User: How can a minibinder grip a site where exposed aromatic rings sit among charged side chains and open backbone groups? The target is a glutaredoxin-like domain-containing protein from Corynebacterium.

Target sequence: MGHLVELMVRATCGSCARVGAQIEPIVAASGSRLVRRDVDADPELAAEYGDRVPVVVIDGEEFACWEVDDEDLAAALADD

Starting binder: DEGLTGEQREEKEERERRRRERQEIKRRIAATFREIKREAPNISLEGLLEEQIRRLPDIISPEAAARMRALAERKASNLNDVMFVLAKVLAQQ

Predicted complex (target, then binder):
Amino acid sequence: MGHLVELMVRATCGSCARVGAQIEPIVAASGSRLVRRDVDADPELAAEYGDRVPVVVIDGEEFACWEVDDEDLAAALADD
Amino acid sequence: DEGLTGEQREEKEERERRRRERQEIKRRIAATFREIKREAPNISLEGLLEEQIRRLPDIISPEAAARMRALAERKASNLNDVMFVLAKVLAQQ
């Protein structure tokens, strides 16, 4: 029913904060969960995502990095 | 796709295709970023921006480059901001 949306971030990343604020209401409106993951807390995340934060991952599959379109995200989360 | 008209389905498929094209462009930008960082680990924000523009003439038009420079001057304070600027401007084409 709802999706798991993971936002890969660094603690001192302004664009990460902006994207987080952007997607939070969209994720909530779809009945999905939003979880932030600090890539510096996990070497596997740092290796995979560290050069591209912020990264939006939906149900384990990378959806977008750096910037995300509201309409694209809403459409993806409406698709069960 | 239950409940979608043929027209709505085509619009959804077109949107998904454009998203995938944008992701492919971002993969190229990410690969170029890794090359630049390897060659110049202490590159400046302006340096990174100009090297990306120089190395990707097939996807960064002169008009896009001008917008990237203007936006980065106002908004970029770290390397991630530069990458955000590139991705944002290219998403509009």
């Amino acid at each position: 029913m709802g999706h798991l949306v993971e936002l890969m971030v660094r603690a001192t990343c302004g664009s990460c904060a902006r994207v987080g604020a952007q997607i939070e209401p969209i994720v909530a409106a779809s009945g999905s969960r939003l979880v932030r993951r600090d890539v510096d807390a996990d070497p596997e995340l740092a290796a995979e995502y560290g050069d591209r934060v912020p990264v939006v991952v939906i149900d384990g599959e990378e959806f977008a990095c750096w910037e995300v379109d509201d309409e694209d995200l809403a459409a993806a989360l409406a698709d069960d | 796709d239950e409940g979608l008209t043929g027209e709505q389905r085509e619009e959804k498929e077109e949107r998904e295709r454009r998203r995938r094209e944008r992701q492919e462009i971002k993969r190229r930008i990410a690969a170029t970023f890794r090359e630049i960082k390897r060659e110049a680990p202490n590159i400046s924000l302006e340096g990174l921006l100009e090297e990306q523009i120089r190395r990707l003439p097939d996807i960064i038009s002169p008009e896009a480059a001008a917008r990237m420079r203007a936006l980065a001057e106002r908004k970029a304070s770290n390397l991630n901001d530069v990458m955000f600027v590139l991705a944002k401007v290219l998403a509009q084409q």

Expert: It has to cover nonpolar surface while giving partners to the polar groups it shields from water. All structures and binding effects here are computed, so however plausible, they remain unmeasured. Each round starts from the best design so far and is compared with it.

User: What does M83V do in the binder's helix 4?

Expert: It is predicted to weaken binding. M83 rests against the target's W66, and short, branched valine may not reach that ring. The variant has no reliable placement, so this is an inference. M83 stays.

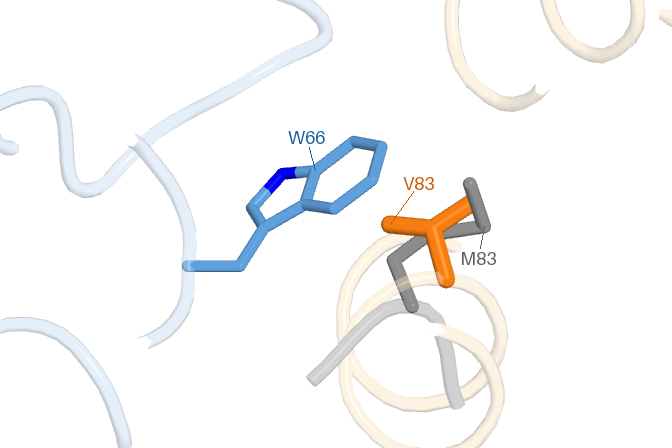
M83V beside target W66, with the old side chain gray, the new one orange and the target blue. Only one of the repeated predictions is pictured each time, with dashes for its possible hydrogen bonds; the text goes by what most predictions agree on, which may be fewer bonds.

User: What about K12Y in helix 1, together with M83Y and A87K?

Expert: Computed binding goes down sharply. Originally, K12 forms a salt bridge with target D79, while M83 and A87 touch target W66. Larger residues might crowd that ring, but the new arrangement is uncertain and no single change can be blamed.

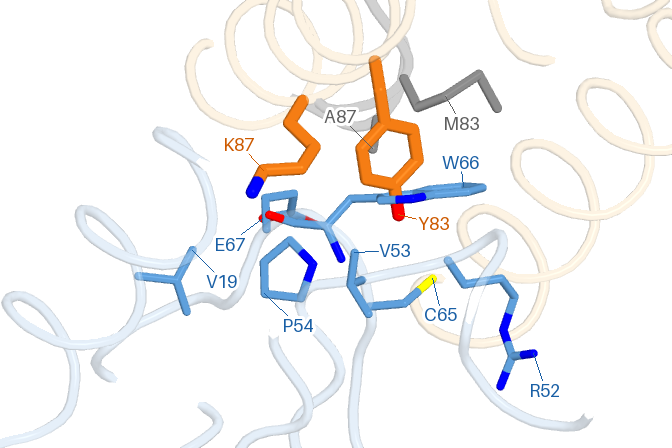
M83Y and A87K laid onto the earlier pose, near target residues including R52, W66 and E67.

User: And K26L, in helix 1?

Expert: The predicted effect is negative. K26 lies along target C65, W66 and E67, hydrogen-bonds to the backbone of C65 and E67, and pairs with E67's charge. Leucine's position is unresolved, but its side chain can supply none of those polar interactions.

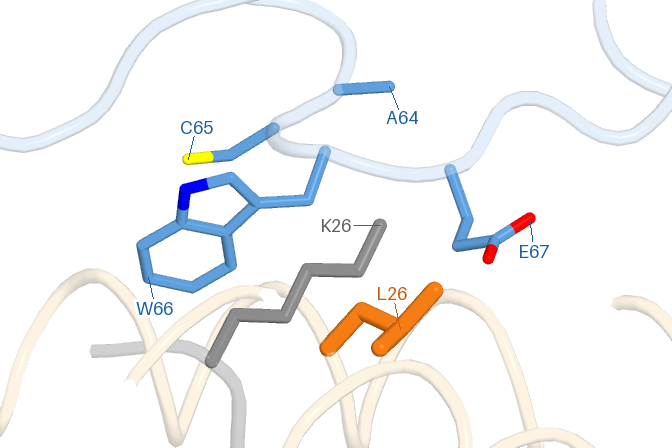
K26L near target A64, C65, W66 and E67.

User: How do K12A, F84D and A91I fare together?

Expert: The variant is inferior by the score, with no dependable bound model. Alanine cannot keep K12's salt bridge to target D79, and A91 only grazed target E67. F84 packed against E67, so aspartate there could bring repulsion, though its effect is not isolated.

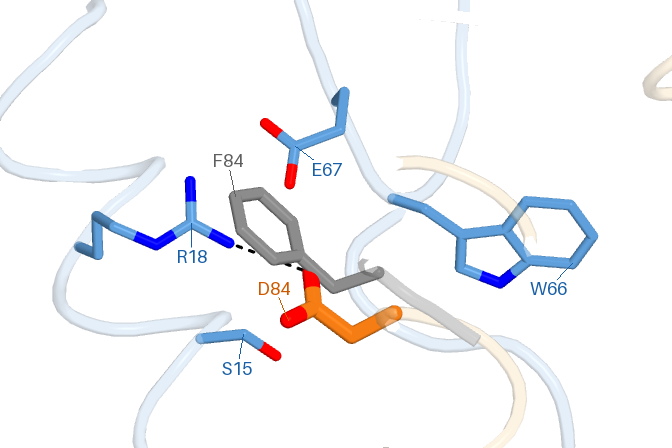
F84D near target S15, R18, W66 and E67.

User: What happens with K26W?

Expert: Computed binding goes down, so the starting binder remains the best design so far. How tryptophan would sit is unclear, but its ring probably cannot replace lysine's charged tip, which engages both the target's backbone and its E67 carboxylate.

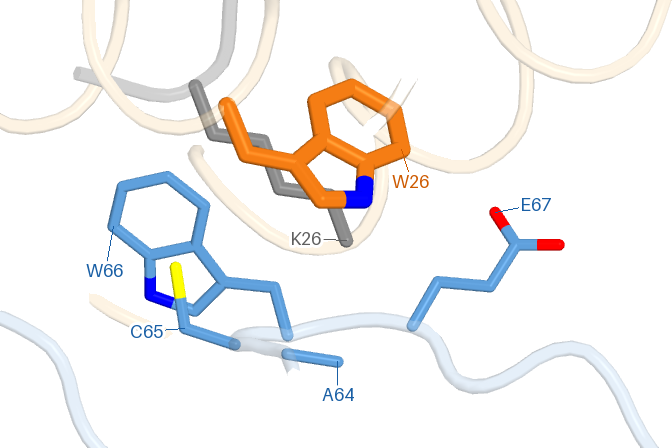
K26W near target A64, C65, W66 and E67.

User: What about A30L, a turn further along helix 1?

Expert: This is predicted to strengthen binding greatly, and it is carried forward. Like alanine, leucine touches target R52 and W66, but it probably fills the space beside them more fully. Elsewhere, binder K37 gains a salt bridge to target D51, N78 a hydrogen bond to target T12's backbone, and N80 contact with target V53. The bridge from K12 to target D79 is lost.

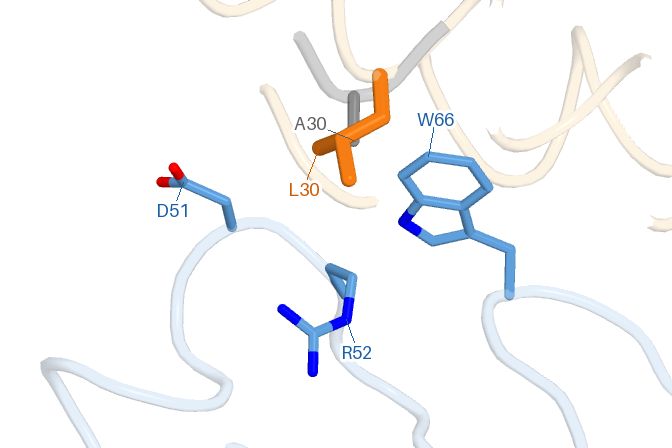
A30L near target D51, R52 and W66.

User: And F84W, in helix 4?

Expert: The predicted effect is strongly positive, so W84 joins L30. Phenylalanine touched target S15, V19 and E67, whereas tryptophan touches S15, R18 and E67. Its broader ring may suit arginine's flat, charged group. New hydrogen bonds also link binder K75's backbone to target R18, and binder D81 to target G14's backbone.

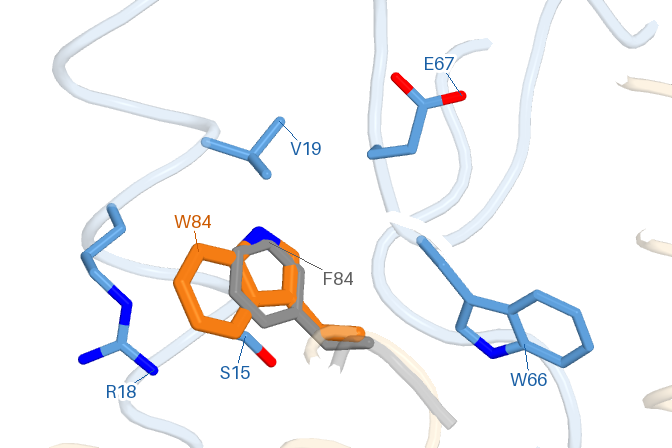
F84W near target S15, R18, V19, W66 and E67.

User: What does a round with K26M, R34H and N78F give?

Expert: It is far inferior by the score. Methionine still touches target C65 and W66 but loses lysine's polar bonds. H34 makes a hydrogen bond to target D51 where R34 made a salt bridge, and in a binder loop, F78 leans on target T12 where N78 bonded to its backbone. K37's bridge to target D51 also disappears. Lost polar pairing is a likely cause, but the changes cannot be separated.

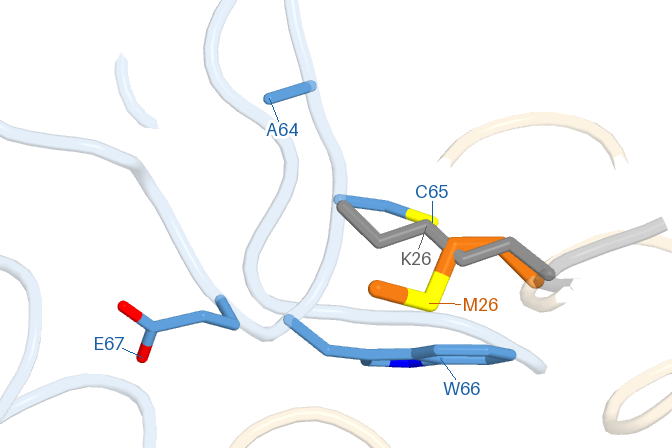
K26M near target A64, C65, W66 and E67.

User: How does A87Y do?

Expert: It is predicted to weaken binding greatly, and no trustworthy complex emerges. A87 sits against target W66, where there may be room for a methyl group but not a phenol ring.

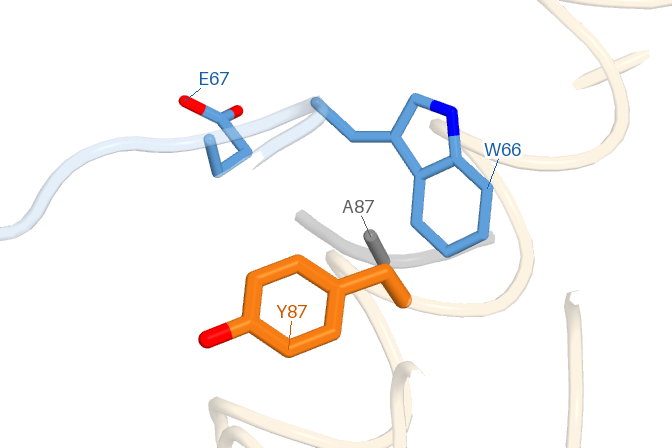
A87Y near target W66 and E67.

User: And K26F?

Expert: Computed binding goes down steeply. Phenylalanine contacts target W66 and E67, but lysine's backbone hydrogen bonds and salt bridge are gone. As with the other replacements here, packing alone seems insufficient.

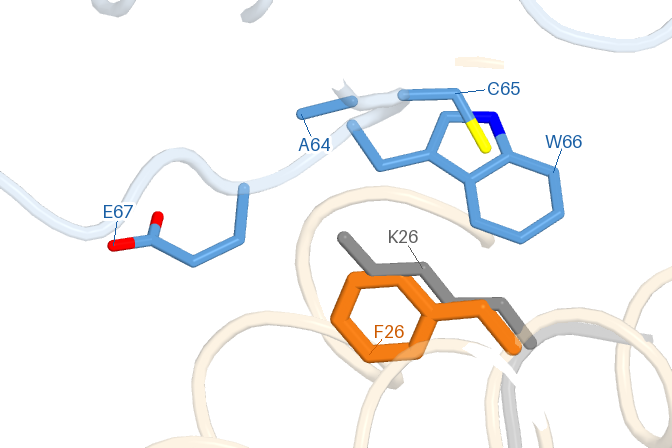
K26F near target A64, C65, W66 and E67.

User: What about A91Y, near the end of helix 4?

Expert: The predicted effect is strongly negative. In the best design so far, A91 touches target E67, and so does tyrosine, so that contact explains little. Binder N80 loses its hydrogen bond to target R10, and D81 its bond to target G14, hinting that the larger ring shifts the helix.

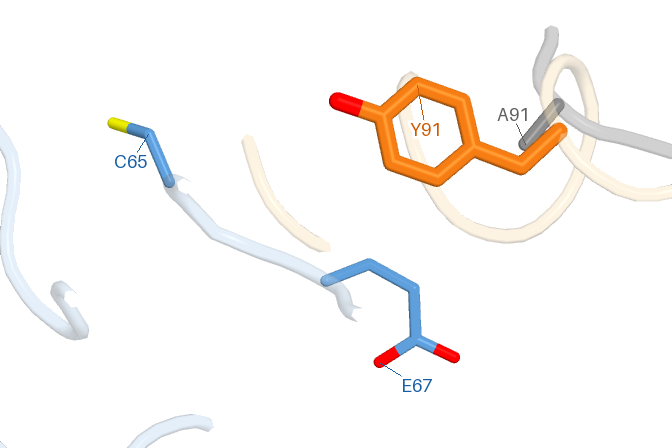
A91Y near target C65 and E67.

User: What comes of R19F and I29L in helix 1, with K75Y in helix 3?

Expert: Computed binding goes up, and all three are kept. F19 gives up arginine's hydrogen bond to target F63's backbone but packs against target F63 and D72. L29 touches target W66, as isoleucine did. Y75 stays against target R18 without K75's backbone hydrogen bond. Better nonpolar fit may explain the gain, though no one change can claim it.

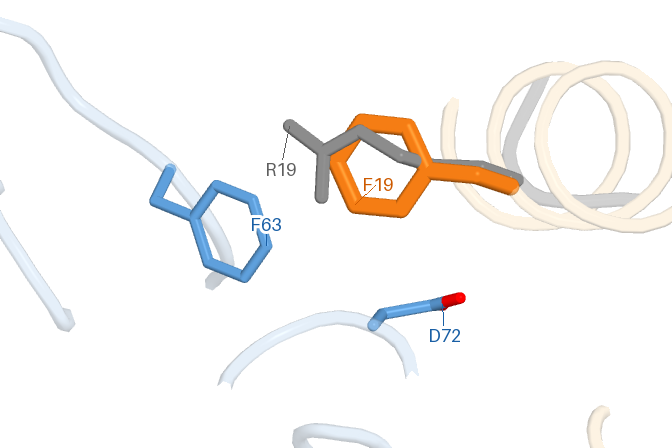
R19F near target F63 and D72.

User: How about F33G, K37N and D81Y?

Expert: Together they are predicted to weaken binding severely, leaving the binder's placement uncertain. F33 covered target D51, K37 paired with that acid, and D81 bonded to target S15 and R18. The replacements remove a ring and both charges, and glycine may loosen helix 1. Any of these could contribute.

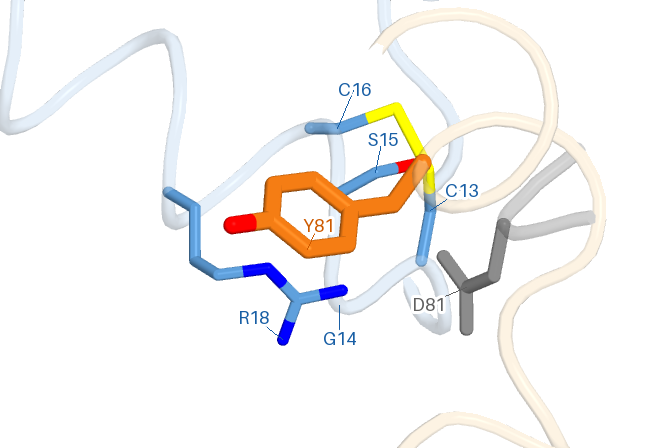
D81Y laid onto the earlier pose, near target C13, G14, S15, C16 and R18.

User: What does Y75E do?

Expert: Computed binding is essentially unchanged, so Y75 stays. Glutamate keeps the contact with target R18 and adds a salt bridge and a backbone hydrogen bond to it, while binder R15 loses its bridge to target E71. These may offset each other, and exposed salt bridges often add little because water competes.

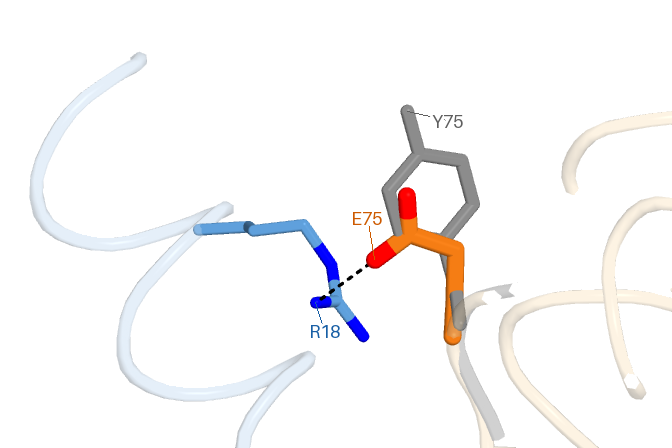
Y75E beside target R18.

User: And W84E?

Expert: That variant is inferior by the score. Tryptophan packed against target S15, R18 and E67, while glutamate packs only against S15 and forms a salt bridge with R18. Binder K88 also comes close to R18's like charge. The charge pair apparently cannot replace the ring's broad coverage.

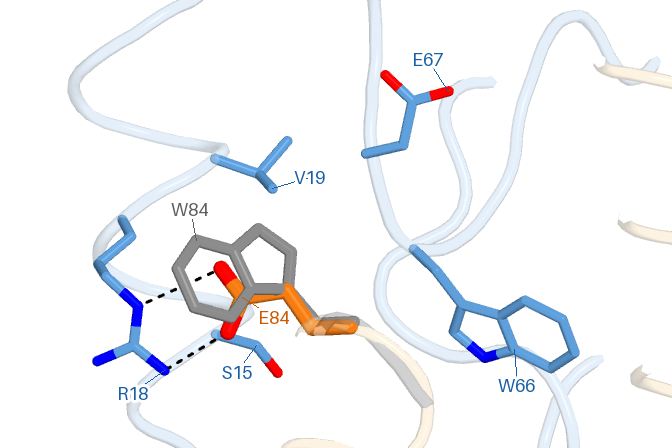
W84E near target S15, R18, V19, W66 and E67.

User: What about A72V, Y75K and N78S?

Expert: The predicted effect is about neutral, and none is kept. Binder position 72, in helix 3, makes no lasting contact either way. K75 touches target R18, as tyrosine did, and regains the backbone hydrogen bond. S78 only brushes target T12 and C13, losing N78's bond to T12, which is either dispensable or compensated here.

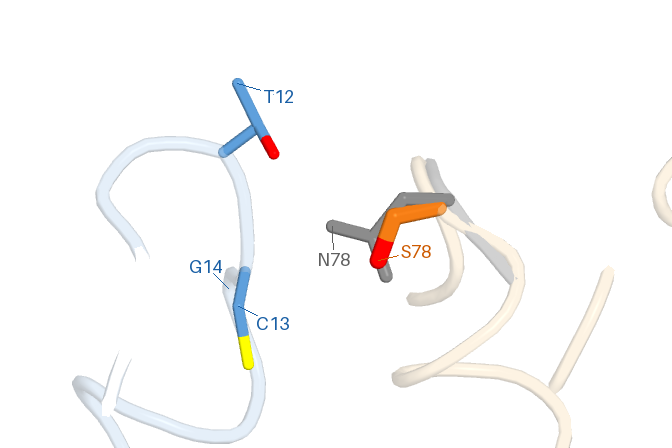
N78S near target T12, C13 and G14.

User: Which design ranks highest overall?

Expert: The one carrying R19F, I29L, A30L, K75Y and F84W. It is far superior to the start by the score, and its interface is predicted with confidence.

Final binder: DEGLTGEQREEKEERERRFRERQEIKRRLLATFREIKREAPNISLEGLLEEQIRRLPDIISPEAAARMRALAERYASNLNDVMWVLAKVLAQQ

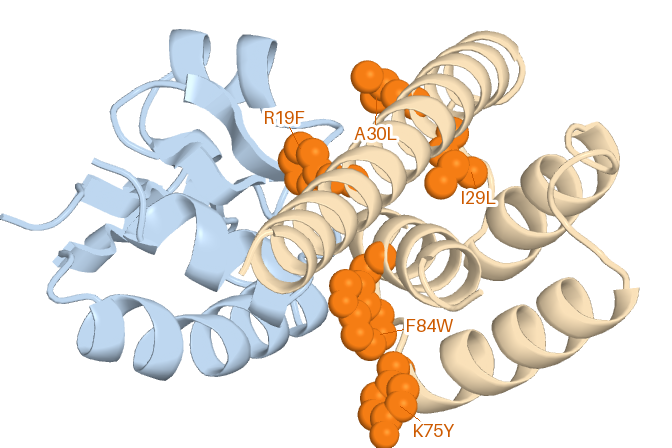
The whole final complex, with the target pale blue, the binder pale orange and side chains that differ from the start as orange spheres.

User: So what does this target want from a binder?

Expert: The predictions favor a fitted nonpolar surround for target W66, built from binder L29, L30, M83 and a small A87. Beside it they favor lysine at 26, which reaches the target's backbone and E67's charge, and tryptophan at 84, spanning target S15, R18 and E67. L30 and W84 are the clearest individual gains.

Around this core, the favored design sets F19 against target F63, R34 and K37 against target D51, and D81 against target S15 and R18, although those positions vary only in combined changes. Binder position 75 appears tolerant of aromatic or charged side chains.

The predictions disfavor trading K26 for a hydrophobic residue, shortening M83 to valine, putting tyrosine at 87 or 91, and replacing the ring at 84 with an acid.